The binding site on this bacterial DUF2795 domain-containing protein poses a mixed chemical problem. Its helices expose nonpolar proline, isoleucine and alanine beside a glutamine and positively charged lysines. A binder has to cover the nonpolar surface without stripping water from polar groups and leaving them unpartnered.

Target sequence: MTSQSHPRQAGHGESAEGHASPIDIQKALKGVDYPAVKADLVKHARESQADDAVVDLLTRIPDREYDTPASVSKEVGKLH

Starting sequence of the 80-residue minibinder: SFYQEEQAERLKKEIEKRPLLKELADKFAEIYKEYAEKHPFKLTPEDLAELLDIIAETMPGKTITEKDFKDILEAAKAPQ

Every structure and binding outcome here is computed rather than measured. Each candidate is built on the template, meaning the best design so far. Target residues are labelled as such, and all others belong to the binder, which starts out meeting the site with helices 3 and 4.

## Candidate 1: positions 54 and 75

If the binder takes on isoleucine 54 to tryptophan and alanine 75 to glutamate, its engagement is predicted to be impaired. Ile54 in helix 3 rests against target Gln26 and Lys27, and Ala75 in helix 4 against target Ser73. The candidate has no reliable bound model, so excess bulk or a misplaced charge can only be suspected.

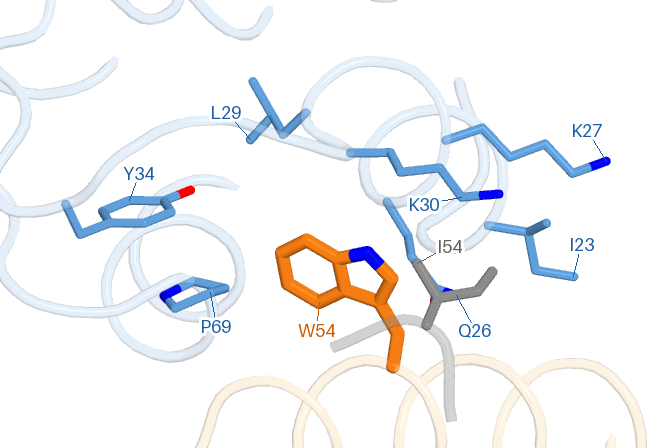
Isoleucine 54 to tryptophan near target Gln26 and Lys27, with the old side chain gray, the new one orange and target residues blue. Only one of the repeated predictions is pictured each time, with dashes for its possible hydrogen bonds; a bond that most other predictions lack is treated as absent in the text.

## Candidate 2: positions 55 and 71

For isoleucine 55 to phenylalanine with aspartate 71 to glutamine, predicted binding is lower. Ile55 in helix 3 fits against target Gln26 and Pro69, while Asp71 in helix 4 forms a salt bridge, a pairing of opposite charges, with target Lys74. The new geometry is uncertain, but neutral glutamine cannot keep that pairing, and the ring may fit poorly.

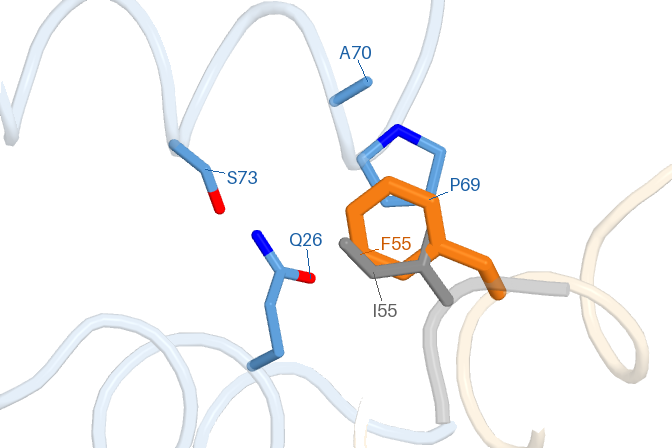
Isoleucine 55 to phenylalanine beside target Gln26, Pro69, Ala70 and Ser73.

## Candidate 3: positions 14 and 76

Modelling glutamate 14 to asparagine with alanine 76 to glutamine places the candidate above the template. Position 14 in helix 1 has no lasting target contact either way. Gln76 in helix 4 grazes target Pro22, the binder shifts, and Ile54 now meets target Lys30. The repositioning may matter more than glutamine's light touch. Both edits enter the template.

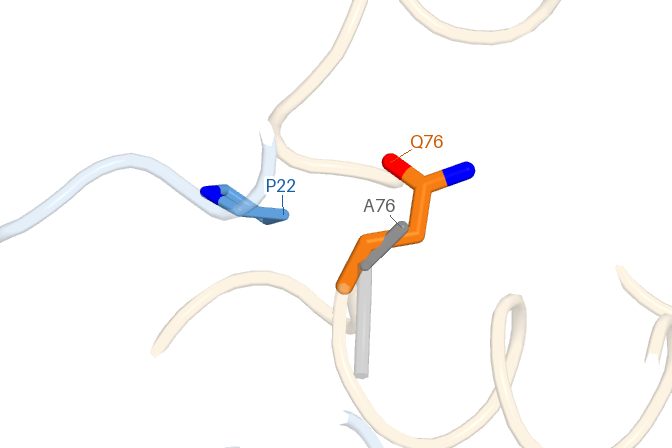
Alanine 76 to glutamine near target Pro22.

## Candidate 4: positions 50 and 71

With glutamate 50 to glutamine and aspartate 71 to tyrosine, the binder is expected to grip far worse. In the template, Glu50 in helix 3 pairs with target Lys27, and Asp71 with target Lys74. Removing both negative charges plausibly explains the drop, although the candidate cannot be placed well enough to check.

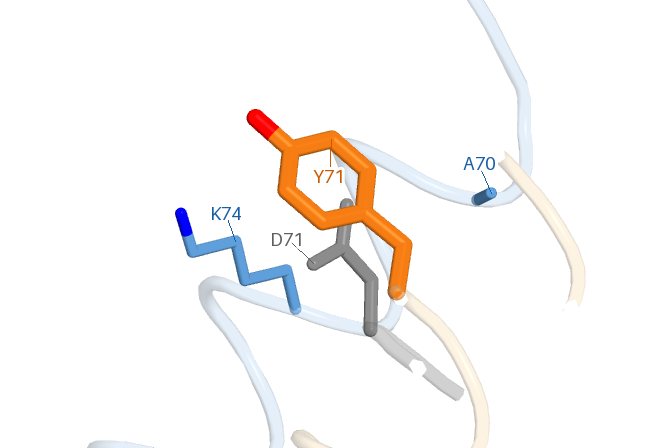
Aspartate 71 to tyrosine beside target Ala70 and Lys74.

## Candidate 5: positions 68 and 71

In the modelled complex, aspartate 68 to alanine with aspartate 71 to phenylalanine is a strongly affinity-reducing change. Asp68 in helix 4 lies against target Ala70, and alanine offers less reach. Phenylalanine, for its part, cannot form the salt bridge to target Lys74. No trustworthy arrangement emerges, and either edit could be responsible.

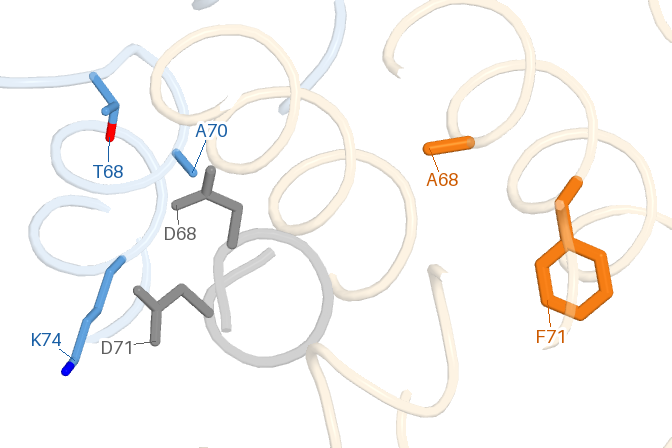
Aspartate 68 to alanine and aspartate 71 to phenylalanine, overlaid on the template's pose near target Thr68, Ala70 and Lys74.

## Candidate 6: positions 42 and 68

If lysine 42 to tyrosine and aspartate 68 to phenylalanine go ahead, the template is predicted to remain much the better binder. Lys42, in a loop, hydrogen-bonds to target His80, and Asp68 meets target Ala70. Rigid rings may suit these spots less than charged side chains do, but their placement is unresolved.

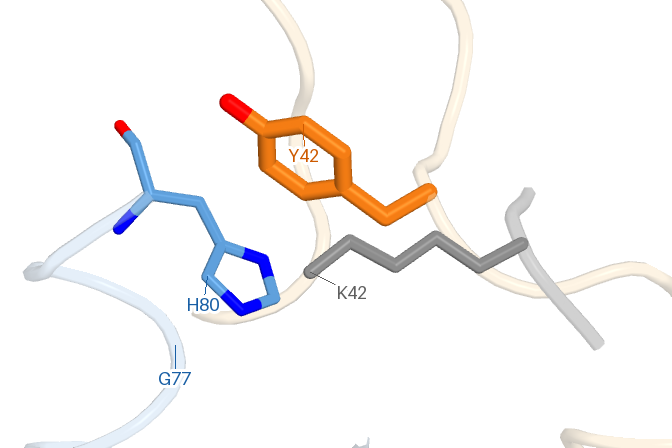
Lysine 42 to tyrosine near target Gly77 and His80.

## Candidate 7: positions 43 and 68

If the binder adopts leucine 43 to valine and aspartate 68 to serine, its engagement is expected to weaken. Leu43 reaches from the loop to target Pro22, a contact that valine loses, and Ser68 only skims target Thr68 and Ala70. Gln76 settles against target Pro22, but Ile54 leaves target Lys30. The shorter side chains seem to cover the site less well.

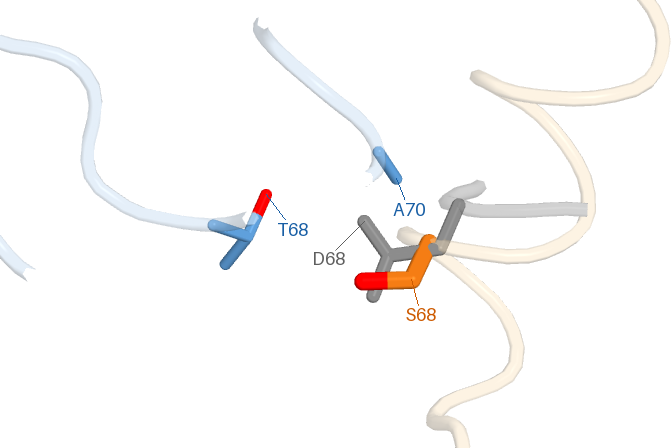
Aspartate 68 to serine beside target Thr68 and Ala70.

## Candidate 8: positions 55 and 59

For isoleucine 55 to threonine with methionine 59 to glutamate, computed binding is far lower. Ile55 and Met59 both extend from helix 3 onto target Pro69. A proline ring offers little to a hydroxyl or carboxylate in exchange for lost water, which may be why this candidate finds no convincing position.

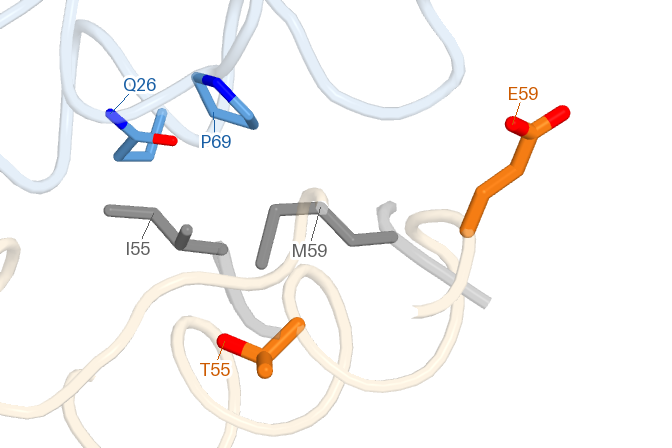
Isoleucine 55 to threonine and methionine 59 to glutamate near target Gln26 and Pro69.

## Candidate 9: positions 42 and 47

Prediction places lysine 42 to glutamine with aspartate 47 to isoleucine far below the template. Lys42 bonds to target His80, and Asp47 in helix 3 leans on target Ile23. In principle, glutamine could still hydrogen-bond and isoleucine should suit a nonpolar neighbour. The old contacts do not explain the loss, and the new ones are uncertain.

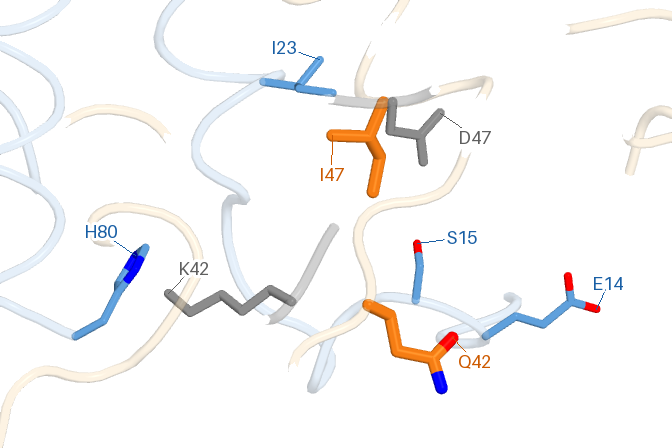
Aspartate 47 to isoleucine and lysine 42 to glutamine, with target Ile23 and His80.

## Candidate 10: positions 14 and 58

With asparagine 14 to glutamate and threonine 58 to aspartate, the binder is predicted to grip better. Thr58 in helix 3 simply rests against target Lys30, whereas Asp58 forms a salt bridge with it and hydrogen-bonds to the backbone of target Gly31. These polar contacts are the likelier cause, since the restored Glu14 stays off the interface.

Elsewhere, Ile55 and Met59 replace Ile72 against target Ala70, Ala75 meets target Gly77, and Ile54 leaves target Lys30. Both edits are carried forward.

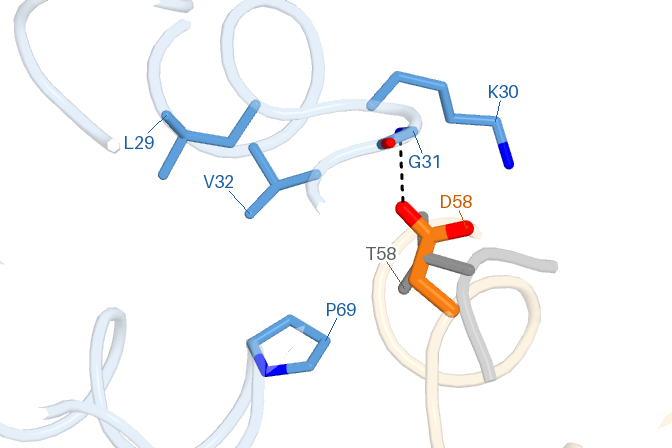
Threonine 58 to aspartate beside target Lys30 and Gly31.

## Candidate 11: positions 43 and 59

Leucine 43 to proline with methionine 59 to arginine is computed to be a strongly affinity-reducing change. Leu43 covers target Pro22, and Met59 spans target Thr68, Pro69 and Ala70. Proline may distort the loop, and arginine may bring charge onto a largely nonpolar patch, but no dependable structure tests either idea.

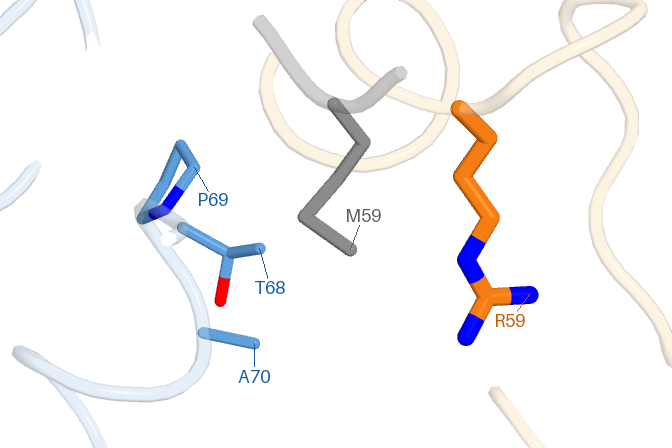
Methionine 59 to arginine near target Thr68, Pro69 and Ala70.

## Candidate 12: positions 47 and 59

If aspartate 47 to tryptophan and methionine 59 to phenylalanine go ahead, the template is expected to bind far better than the candidate. Asp47 adjoins target Ile23, while flexible Met59 follows the surface around target Pro69. How the rings would sit is unclear, but added nonpolar bulk apparently does not ensure a fit.

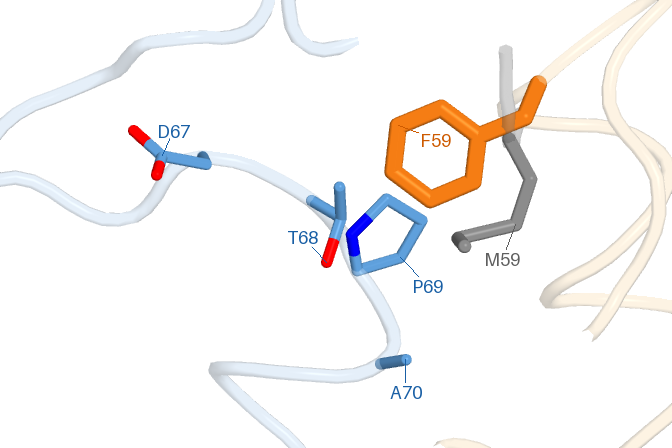
Methionine 59 to phenylalanine, overlaid on the template's pose near target Thr68, Pro69 and Ala70.

## Candidate 13: positions 58 and 60

If the binder takes on aspartate 58 to asparagine and proline 60 to threonine, its engagement is predicted to be enhanced. Asn58 gives up aspartate's salt bridge and its bond to target Gly31. It instead hydrogen-bonds to the backbone and side chain of target Gln26 while lying against target Lys30 and Pro69. An amide can donate hydrogen bonds as well as accept them, which may suit this spot.

In the following loop, Thr60 loses proline's faint contact with target Thr68, though a freer backbone could also contribute. Ile72 replaces Met59 against target Ala70, and Ala75 leaves target Gly77. Both edits join the template.

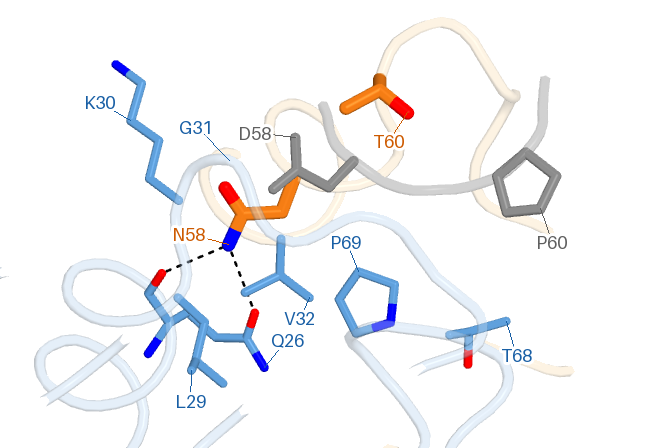
Aspartate 58 to asparagine and proline 60 to threonine, with target Gln26, Lys30, Gly31, Thr68 and Pro69.

## Candidate 14: positions 42 and 58

For lysine 42 to aspartate with asparagine 58 to threonine, predicted binding is far lower. Lys42 now only brushes target Gly77 and His80, while Asn58 bonds to target Gln26. The candidate has no well-defined placement. Losing the amide probably hurts, but earlier templates tolerate Thr58, so the charge reversal may matter too.

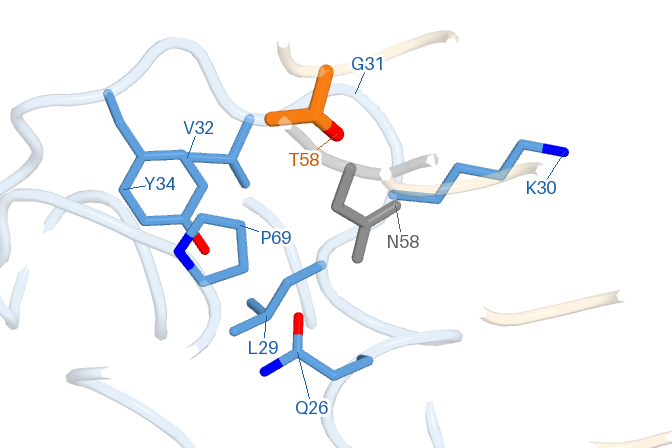
Asparagine 58 to threonine near target Gln26, Lys30 and Pro69.

## Candidate 15: positions 50 and 68

Modelling puts glutamate 50 to aspartate with aspartate 68 to asparagine far below the template. Glu50 now lies along target Ile23, and Asp68 against target Ala70. One edit keeps charge but shortens reach, while the other keeps size but removes charge. With the new arrangement in doubt, the contacts leave so large a drop unexplained.

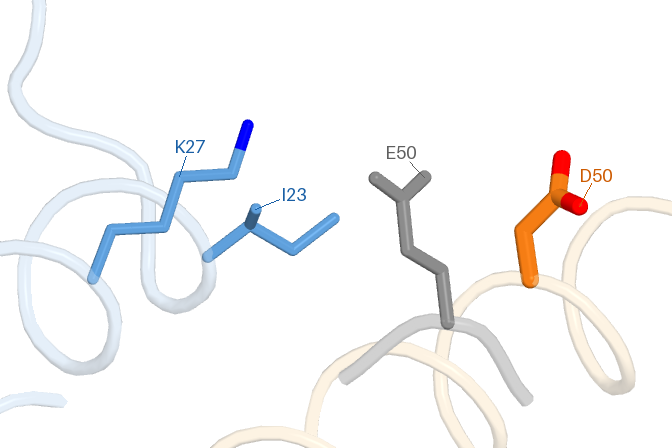
Glutamate 50 to aspartate, overlaid on the template's pose near target Ile23 and Lys27.

## Candidate 16: positions 23 and 58

With glutamate 23 to lysine and asparagine 58 to glutamine, the binder is expected to grip worse. Binder position 23, in helix 2, stays clear of the target. Gln58 still meets target Lys30 and Pro69 but loses the hydrogen bonds to target Gln26, suggesting that the extra carbon misplaces the amide. Leu43 regains target Pro22, evidently without compensating.

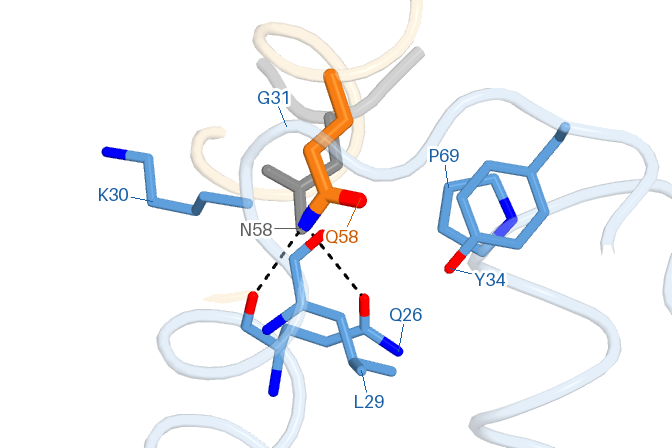
Asparagine 58 to glutamine near target Gln26, Lys30 and Pro69.

## Candidate 17: positions 54 and 75

In the computed complex, isoleucine 54 to valine with alanine 75 to leucine sharply reduces affinity. Val54 keeps contact with target Gln26 and Lys27, and Leu75 keeps target Lys74 while adding target Gly77. However, Leu51 loses target Gln26 and Ile72 loses target Ala70. Shrinking one side chain while enlarging another may upset how the helices sit.

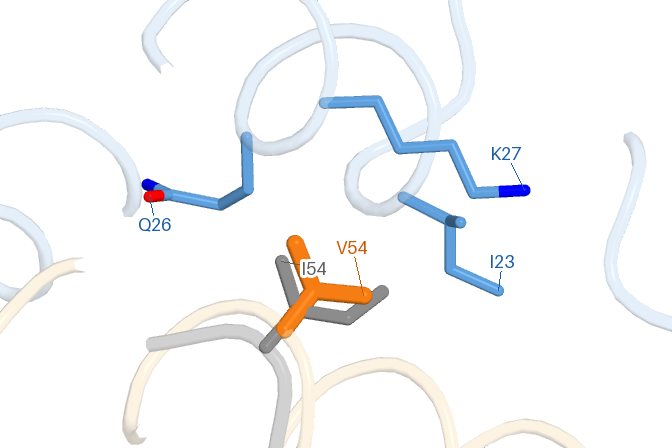
Isoleucine 54 to valine beside target Ile23, Gln26 and Lys27.

## Candidate 18: positions 4 and 54

If glutamine 4 to alanine and isoleucine 54 to leucine go ahead, the template is predicted to be outperformed. Position 4 in helix 1 makes no persistent target contact. Leu54 keeps target Gln26 and Lys27 and also reaches target Ile23, perhaps because leucine branches farther from the backbone. Ala75 regains target Gly77, while Ile72 leaves target Ala70. Both edits are kept.

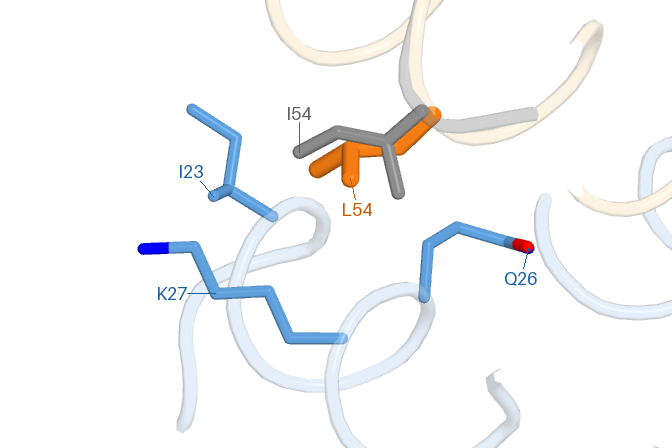
Isoleucine 54 to leucine beside target Ile23, Gln26 and Lys27.

## The resulting design

Candidate 18 is the best overall, with predicted binding far better than the start's. It differs from the start by Ala4, Leu54, Asn58, Thr60 and Gln76.

Final sequence: SFYAEEQAERLKKEIEKRPLLKELADKFAEIYKEYAEKHPFKLTPEDLAELLDLIAENMTGKTITEKDFKDILEAQKAPQ

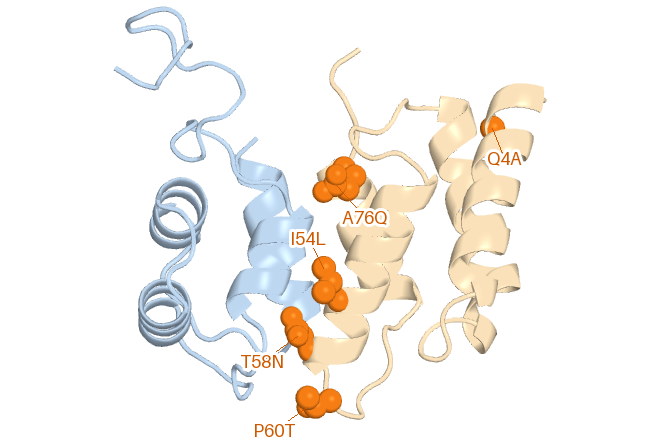
The final complex, with the target pale blue, the binder pale orange and side chains that differ from the start as orange spheres.

## What this target wants

The predictions favor an aliphatic core on helix 3. Leu51 and Leu54 cover the area around target Ile23 and Gln26, while Ile55 and Met59 cover target Pro69. Beside them, position 58 does best with asparagine, a short amide that can hydrogen-bond to target Gln26.

Around this core, the models favor acidic side chains. Asp71 pairs with target Lys74 and Glu57 with target Lys30, while Asp47 and Glu50 border target Ile23 and Asp68 meets target Ala70. The favored designs also retain a small Ala75 and the loop's Lys42 and Leu43.

The predictions argue against aromatic rings at 54, 55 or 59, charge at 59, polarity at 55, and replacing the acids at 47, 50, 68 or 71. Because the edits come in pairs, each single-position preference is an inference. Together they suggest that this site rewards precise side-chain length, branching and polar pairing more than added bulk.